The target is the phage tail termination protein from Rahnella, possibly just one domain of it.

Target sequence: MTPSMHERFKQWITESGLIAGYKLQMYQWRQLTADKGTQRYAVIQPNGGTPVRNDLGSEFYILLMIVAGQNDVEQPALDAQAIINFTQANPFDDCLGYIENMDATPTPVFTEENRMVLRLQFRIVYGE

Starting antibody Fv, with heavy (HC) and light (LC) chains each numbered sequentially: VH: EVQLQQSGPVLVKPGASVKISCKASGYSSLYHYIHWVRQSNGKSLEWIGRILPDSGNTSYKHNFKDKASLTVDKSSSTAYMELHSLTSEDSAVYYCARGPLDYWGQGTTLTVSS VL: QAVVTQESALTTSPGETVTLTCRSSTGAVTDGHYPNWVQEKPDHLFTGLIAGTSYRAPGVPARFSGSLIGDKAALTITGAQTEDEAIYFCALEIGDVAVFGGGTKLTVL

A model of the two together, with the target as the first chain:
Amino acid sequence: MTPSMHERFKQWITESGLIAGYKLQMYQWRQLTADKGTQRYAVIQPNGGTPVRNDLGSEFYILLMIVAGQNDVEQPALDAQAIINFTQANPFDDCLGYIENMDATPTPVFTEENRMVLRLQFRIVYGE
Amino acid sequence: EVQLQQSGPVLVKPGASVKISCKASGYSSLYHYIHWVRQSNGKSLEWIGRILPDSGNTSYKHNFKDKASLTVDKSSSTAYMELHSLTSEDSAVYYCARGPLDYWGQGTTLTVSS
Amino acid sequence: QAVVTQESALTTSPGETVTLTCRSSTGAVTDGHYPNWVQEKPDHLFTGLIAGTSYRAPGVPARFSGSLIGDKAALTITGAQTEDEAIYFCALEIGDVAVFGGGTKLTVL
């Protein structure tokens, strides 16, 4: 079976080696019961897409949400920037197709427990 | 093809320092971690630390924080590990590997002998 | 100080299924520990097999699979072959550092 685009994105980001130490989750952030406040999460959310009415393929949007530990700012911010830089330098993948980070500077938001959240939006073009 | 080419074997006296190189080619090397690992006499692997060449961001295992210093020359795509205050217990084969630990260098044998 | 523990040795036969495990002294192994599996063959030939629990590196045969079983990371070889005789290391990310296990010597007879 051909993996879905969010499964292909998950493989792609895992193979980069840039999310080591992050619990990967699909669709929604869910704090693990065992997390005493230090677990980092990487949440992959399909973020829409439109049928592409040209001969170049389909267009998909993915949101990668980086959820830091409590009071944990510096390394997750560096990791988010590393992912952005990796994407810009490697915009083509045999399995995923063309990928670009949307020109959005991640603006951090904080949970009530003081976890930093960074949202990275990606546009993916896949086609034959 | 991905290649990590390490510098040759080194023989030094106790108390010396040594610098081991790891030249990366065949991939976008600035954007993948370079890990450093050692193996003593065919025993288990010990992770020493890693560096992301793009940012220079490093992490070290606690017992290596004063032993090792990781740097990168971006223009030559070469990572370096400098080992300080060497003792006979530091004799090992030292490897570089790219994240996610899929490709490894050939190893550099370090012998610390009186 | 975290310790990662693996079986020291396992023996299997061609065609059999064998499972290697990787345990952390800090508690249950999760995807957040980013379990990696690395194969060492003779002449210090190191090759990455599995990254991030279950993601097989390009070119790695499909008989190799990674998972979490109970509180441990696991590498399963389904239908072992004689060429799979090697030493297998796991590595776990704990904090901002990686910790290797002691390695499992797999013998295929």
């Amino acid at each position: 079976m051909t993996p879905s685009m969010h499964e292909r994105f998950k493989q792609w980001i895992t193979e980069s080696g840039l999310i080591a130490g992050y619990k990967l989750q699909m669709y929604q952030w869910r704090q693990l019961t065992a997390d005493k406040g230090t677990q980092r999460y990487a949440v992959i959310q399909p973020n829409g897409g439109t049928p592409v009415r040209n001969d170049l393929g389909s267009e998909f949007y993915i949101l990668l949400m980086i959820v830091a530990g409590q009071n944990d700012v510096e390394q997750p911010a560096l990791d988010a920037q590393a992912i952005i830089n990796f994407t810009q330098a490697n915009p083509f993948d045999d399995c995923l197709g063309y990928i670009e980070n949307m020109d959005a500077t991640p603006t951090p938001v904080f949970t009530e427990e003081n976890r930093m959240v960074l949202r990275l939006q990606f546009r993916i073009v896949y086609g034959e | 093809e991905v290649q990590l080419q390490q510098s040759g074997p080194v023989l030094v006296k106790p108390g010396a320092s040594v610098k081991i190189s790891c030249k990366a080619s065949g991939y976008s090397s600035l954007y993948h971690y370079i890990h450093w690992v050692r193996q003593s006499n065919g025993k288990s692997l010990e992770w020493i630390g890693r560096i992301l060449p793009d940012s220079g961001n490093t992490s070290y295992k606690h017992n290596f924080k004063d032993k090792a210093s990781l740097t990168v020359d971006k223009s030559s795509s070469t990572a370096y590990m400098e080992l300080h205050s060497l003792t006979s217990e530091d004799s090992a084969v030292y490897y570089c590997a790219r994240g996610p630990l899929d490709y490894w260098g050939q190893g550099t044998t370090l012998t610390v002998s009186s | 100080q975290a310790v990662v523990t693996q079986e020291s040795a396992l023996t299997t036969s061609p065609g059999e299924t064998v499972t290697l495990t990787c345990r952390s002294s800090t508690g249950a192994v999760t995807d957040g520990h980013y379990p990696n599996w690395v194969q060492e063959k003779p002449d210090h030939l190191f090759t990455g097999l599995i990254a991030g629990t279950s993601y097989r590196a390009p070119g790695v045969p499909a008989r190799f699979s990674g998972s979490l079983i109970g509180d441990k990371a696991a590498l399963t070889i389904t239908g072992a072959q004689t060429e799979d005789e090697a030493i297998y290391f796991c590595a776990l990310e704990i904090g901002d550092v990686a910790v290797f296990g002691g390695g499992t010597k797999l013998t295929v007879l």

Every structure and every effect on binding described here comes from computation, and none has been measured.

## Design 1

Q: What does LC Tyr55Arg do to the starting sequence?

A: The design is predicted to bind far worse. In CDR-L2, the tyrosine rests against target Lys10, Gln11 and Thr14, and with arginine no reliable binding arrangement emerges. Losing the ring's fit may be responsible, perhaps compounded by a positive charge near target Lys10. The start remains the parent sequence, on which the next design is built.

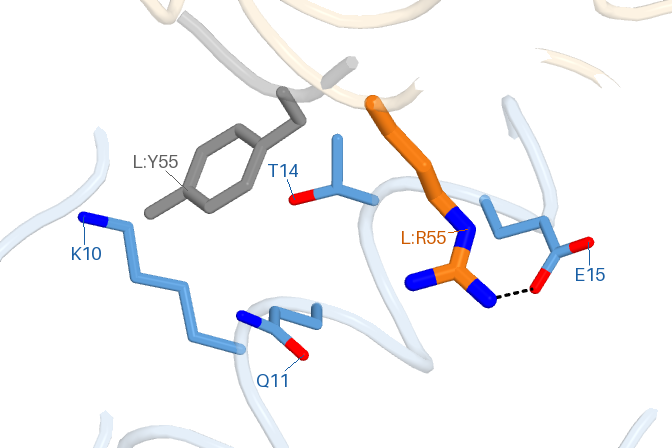
LC Tyr55Arg, with the old side chain in gray, the new one in orange, and target Lys10, Gln11, Thr14 and Glu15 in blue. Throughout, dashed lines are the polar contacts of just the one model drawn; the discussion ignores those that don't recur across predictions.

## Design 2

Q: How does HC Tyr31Trp, in CDR-H1, fare?

A: It is predicted to bind much more weakly and is dropped. The tyrosine lies against target Asn85, Phe86 and Ala89, whereas the tryptophan design cannot be placed with confidence. This helical patch may lack room for a larger ring.

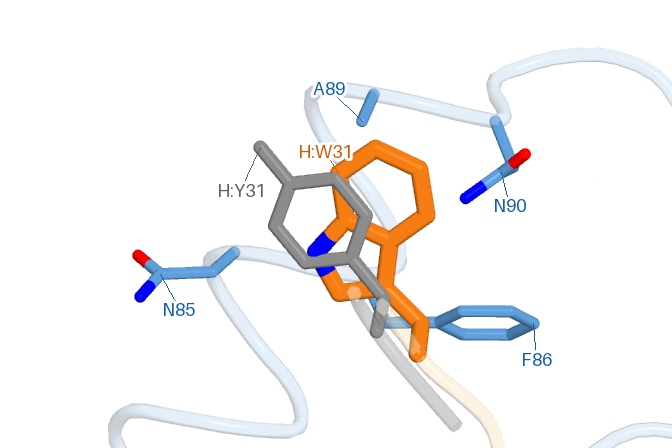
HC Tyr31Trp beside target Asn85, Phe86, Ala89 and Asn90.

## Design 3

Q: What happens with LC Tyr55Met?

A: This design is predicted to bind far worse, so tyrosine stays. Its position on the target is uncertain. Since methionine is uncharged, charge alone cannot explain both results here, and the helix bearing target Lys10, Gln11 and Thr14 probably suits tyrosine's flat ring better than a flexible chain.

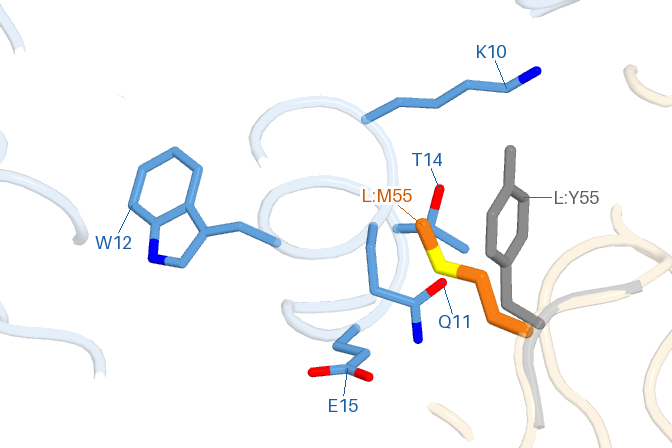
LC Tyr55Met, laid onto the parent's pose, with target Lys10, Gln11, Trp12, Thr14 and Glu15.

## Design 4

Q: What comes of combining HC His32Leu, LC His33Asp and LC Gly95Leu?

A: The combination is predicted to bind far more weakly and is set aside. In the parent sequence, HC His32 of CDR-H1 leans on target Phe86, while LC His33 of CDR-L1 and LC Gly95 of CDR-L3 make no lasting contact. The design yields no dependable complex, and this result alone cannot assign the loss to one substitution.

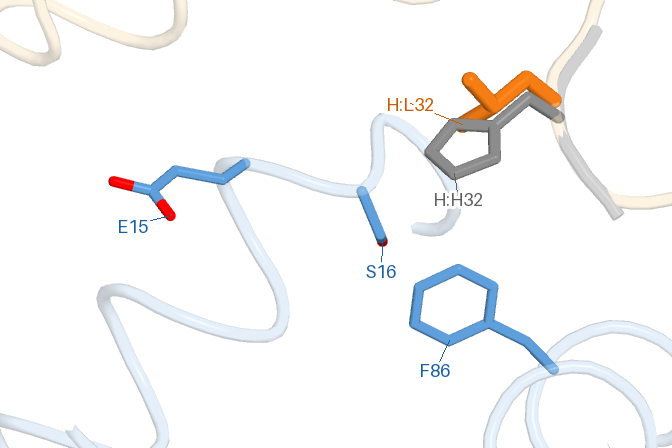
HC His32Leu near target Glu15, Ser16 and Phe86.

## Design 5

Q: What comes of combining HC His32Leu, LC Thr30Asp and LC His33Asp?

A: This design is predicted to bind better and becomes the parent sequence. HC Leu32 keeps the contact with target Phe86 and also reaches target Ser16. In CDR-L1, LC Asp30 and Asp33 each form a salt bridge with target Lys23, from positions that had no consistent contact before.

Their neighbors adjust too. LC Asp31 now lies against target Lys10, LC Tyr34 moves its hydrogen bonding from the backbone of target Thr14 to that of target Ile19 and Tyr22, and LC Gly32 loses its backbone hydrogen bond to target Gly21. Matching the lysine with negative charge plausibly helps, but no substitution can be credited alone.

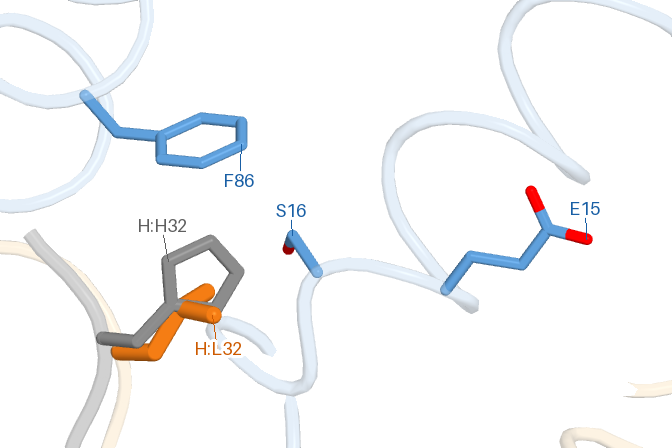
HC His32Leu with target Glu15, Ser16 and Phe86.

## Design 6

Q: What does LC Gly95Leu do by itself?

A: The design is predicted to bind far worse than the new parent sequence, and glycine is retained. The glycine has no stable target contact, yet leucine leaves the complex poorly defined, so the contacts offer no explanation. The result suggests that this substitution contributes to the loss in design 4.

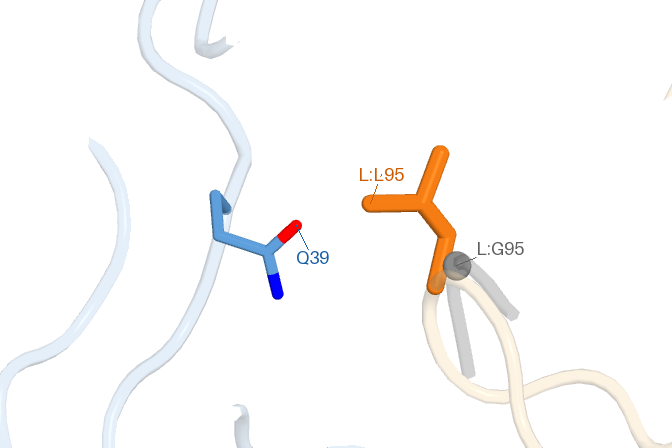
LC Gly95Leu, laid onto the parent's pose, near target Gln39.

## Design 7

Q: How does HC Pro100Ser, in CDR-H3, affect binding?

A: The design is predicted to bind more tightly, and serine joins the parent sequence. Proline simply sits against target Glu15, while serine keeps that contact and adds a hydrogen bond to the same residue's backbone. The gain probably reflects serine's ability to donate a hydrogen bond, which proline lacks, within a very small side chain.

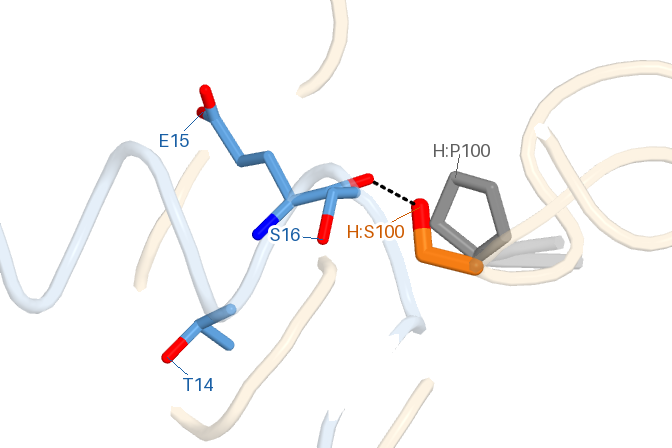
HC Pro100Ser beside target Thr14, Glu15 and Ser16.

## Design 8

Q: What is the effect of LC Gly95Phe?

A: The design is predicted to bind about as well as the parent sequence, which stays unchanged. Glycine only grazes target Gly21, and phenylalanine settles against target Thr38 for no net gain. Size alone therefore seems not to explain the leucine result; side-chain shape or the altered parent sequence may matter.

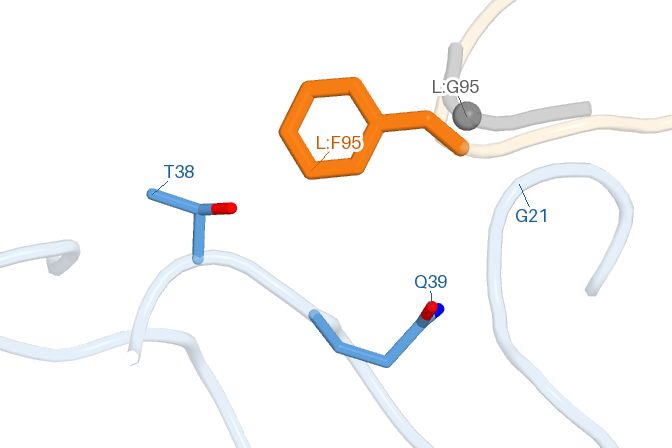
LC Gly95Phe with target Gly21, Thr38 and Gln39.

## Design 9

Q: How do LC Tyr34Glu, LC Tyr55Asp and LC Gly95Leu fare together?

A: The design is predicted to bind much worse and is discarded. In the parent sequence, LC Tyr34 of CDR-L1 nestles among target Thr14, Ile19, Ala20, Tyr22 and Leu24, and LC Tyr55 covers target Gln11, Thr14 and Glu15.

The antibody now sits differently. LC Glu34 hydrogen-bonds to the backbone of target Met26, and LC Leu95 brushes target Ser4. LC Asp55 forms a salt bridge with target Arg30, touches target Leu32 and hydrogen-bonds to target Thr33. These contacts apparently cannot replace the aromatic packing, although Gly95Leu is also harmful alone.

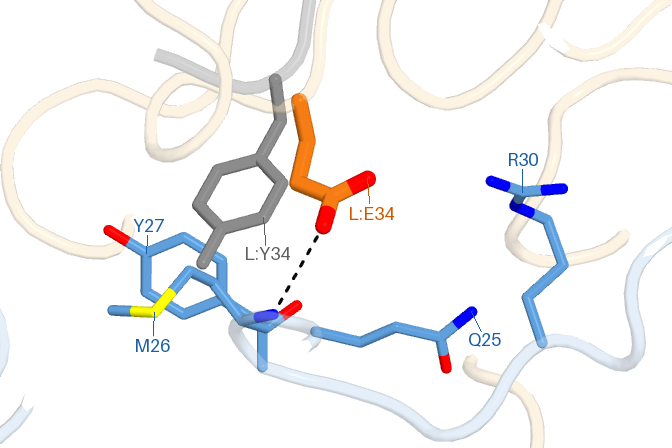
LC Tyr34Glu, with the parent laid onto the new pose, near target Gln25, Met26, Tyr27 and Arg30.

## Design 10

Q: What follows from LC Asp31Glu, LC Tyr34Phe and LC Tyr55Arg?

A: The design is predicted to bind far more weakly and is not kept. No trustworthy complex is found. Glutamate lengthens the side chain that pairs with target Lys10, and phenylalanine lacks the hydroxyl that likely bonds to the backbone of target Ile19 and Tyr22. Either could matter, but Tyr55Arg, damaging in design 1, might be enough.

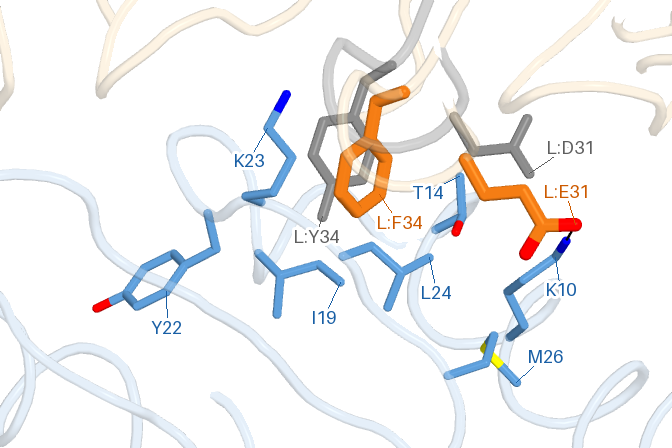
LC Tyr34Phe and LC Asp31Glu among target Lys10, Thr14, Ile19, Tyr22, Lys23, Leu24 and Met26.

## Design 11

Q: What about HC Asp54Thr with LC Tyr34Val and LC Asp96Glu?

A: This set is predicted to bind far worse, and the parent sequence stands. In CDR-H2, HC Thr54 loses the aspartate's hydrogen bond to target Asn85. LC Val34 keeps only a faint touch on target Thr14, and in CDR-L3, LC Glu96 skims target Gly21 in place of the salt bridge to target Arg40.

Elsewhere, HC Asn57 trades its hydrogen bond to target Gln75 for contact with target Leu78. HC Tyr33 gains a hydrogen bond to target Asp79, as does HC Arg50 to the backbone of target Ala20. The losses seem to outweigh these gains, though their shares cannot be separated.

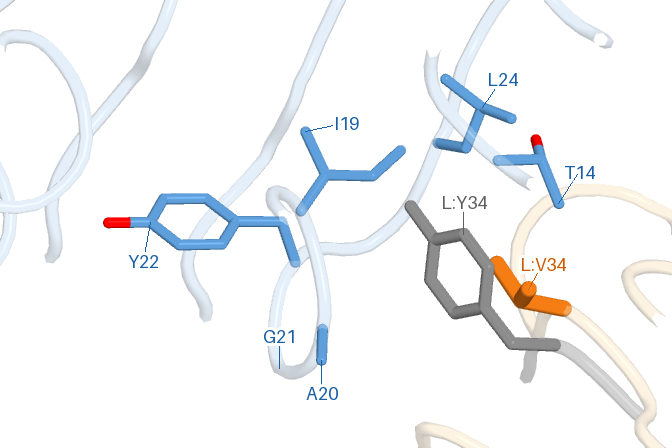
LC Tyr34Val with target Thr14, Ile19, Ala20, Gly21, Tyr22 and Leu24.

## Design 12

Q: What do LC Asp31Tyr, LC Asp33Tyr and LC Tyr55Trp do together?

A: The design is predicted to bind much more weakly and goes no further. It removes the carboxylates that pair with target Lys10 and Lys23, enlarges the ring beside target Thr14, and has no clear placement on the target. Lost charge pairing and crowding are both possible causes.

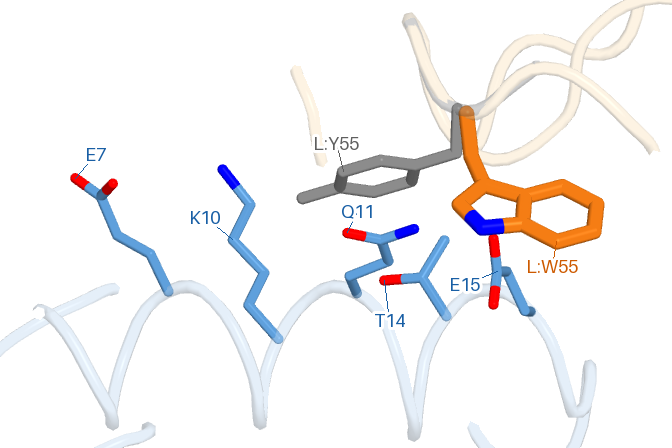
LC Tyr55Trp, laid onto the parent's pose, with target Glu7, Lys10, Gln11, Thr14 and Glu15.

## Design 13

Q: How does HC Leu32Ile compare with the parent sequence?

A: It is predicted to bind far worse, so leucine stays. Isoleucine still meets target Phe86 but no longer reaches target Ser16. Target Ala20 also loses its contact with LC Tyr34 and gains packing and a backbone hydrogen bond from HC Arg50. Branching nearer the backbone may shift the fit, though these modest changes only partly explain so large a loss.

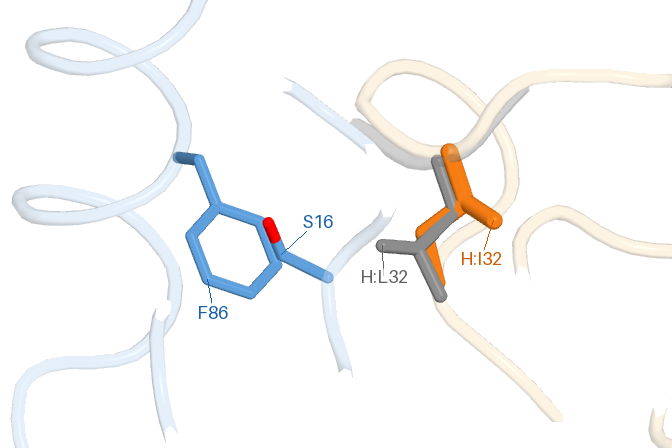
HC Leu32Ile beside target Ser16 and Phe86.

## Design 14

Q: What is the result of LC Asp31Gly?

A: The design is predicted to bind far more weakly, and aspartate is retained. That side chain lies along target Lys10 and forms a salt bridge with it; with glycine, the binding arrangement is unresolved. The missing charge is a likely cause, and glycine may also loosen CDR-L1.

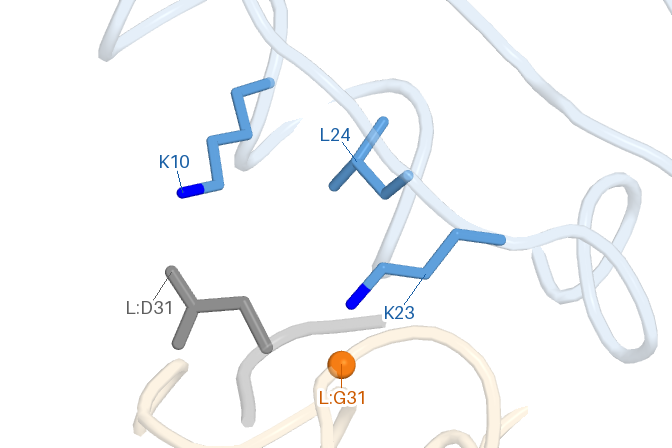
LC Asp31Gly near target Lys10, Lys23 and Leu24.

## Design 15

Q: What happens with HC Ser100Thr, LC Gly32Ala and LC Gly52Leu?

A: The design is predicted to bind much worse and is not adopted. In the parent sequence, HC Ser100 bonds to the backbone of target Glu15, LC Gly32 lightly touches target Tyr22, Lys23 and Leu24, and LC Gly52 of CDR-L2 just reaches target Thr14. No convincing complex emerges after the change. Each substitution adds bulk close to the target, so any of them might cause crowding.

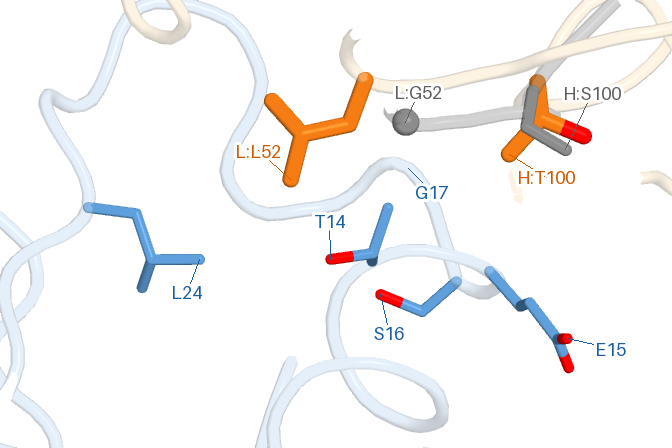
HC Ser100Thr and LC Gly52Leu with target Thr14, Glu15, Ser16, Gly17 and Leu24.

## The final sequence

Design 7 is the best overall and is predicted to bind far better than the start. It carries HC His32Leu, HC Pro100Ser, LC Thr30Asp and LC His33Asp.

Final sequence: VH: EVQLQQSGPVLVKPGASVKISCKASGYSSLYLYIHWVRQSNGKSLEWIGRILPDSGNTSYKHNFKDKASLTVDKSSSTAYMELHSLTSEDSAVYYCARGSLDYWGQGTTLTVSS VL: QAVVTQESALTTSPGETVTLTCRSSTGAVDDGDYPNWVQEKPDHLFTGLIAGTSYRAPGVPARFSGSLIGDKAALTITGAQTEDEAIYFCALEIGDVAVFGGGTKLTVL

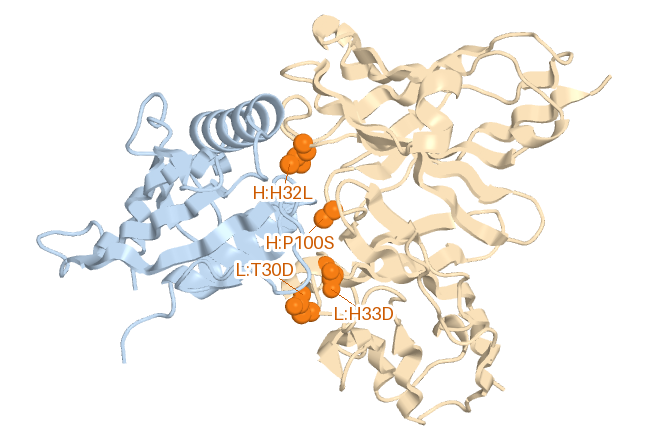
The whole final complex, with the target in pale blue, the binder in pale orange and the side chains that differ from the start as orange spheres.

## What the target wants

The predictions favor an acidic CDR-L1, with LC Asp30 and Asp33 facing target Lys23 and LC Asp31 facing target Lys10. They also favor tyrosines at the main packing sites: LC Tyr34 against the target loop around Ile19 to Tyr22, LC Tyr55 on the helix around target Thr14, and HC Tyr31 on target Asn85, Phe86 and Ala89.

At HC position 32, leucine spans target Ser16 and Phe86, and at HC position 100, a small serine bonds to the backbone of target Glu15. The best model also keeps polar links from HC Asp54, HC Asn57 and LC Asp96 to target Asn85, Gln75 and Arg40 respectively, though none is tested alone.

The predictions disfavor arginine or methionine at LC 55, tryptophan at HC 31, isoleucine at HC 32, glycine at LC 31 and leucine at LC 95. Replacing LC Tyr34 or enlarging LC Gly32, LC Gly52 or HC Ser100 also looks risky, on evidence from combined substitutions only.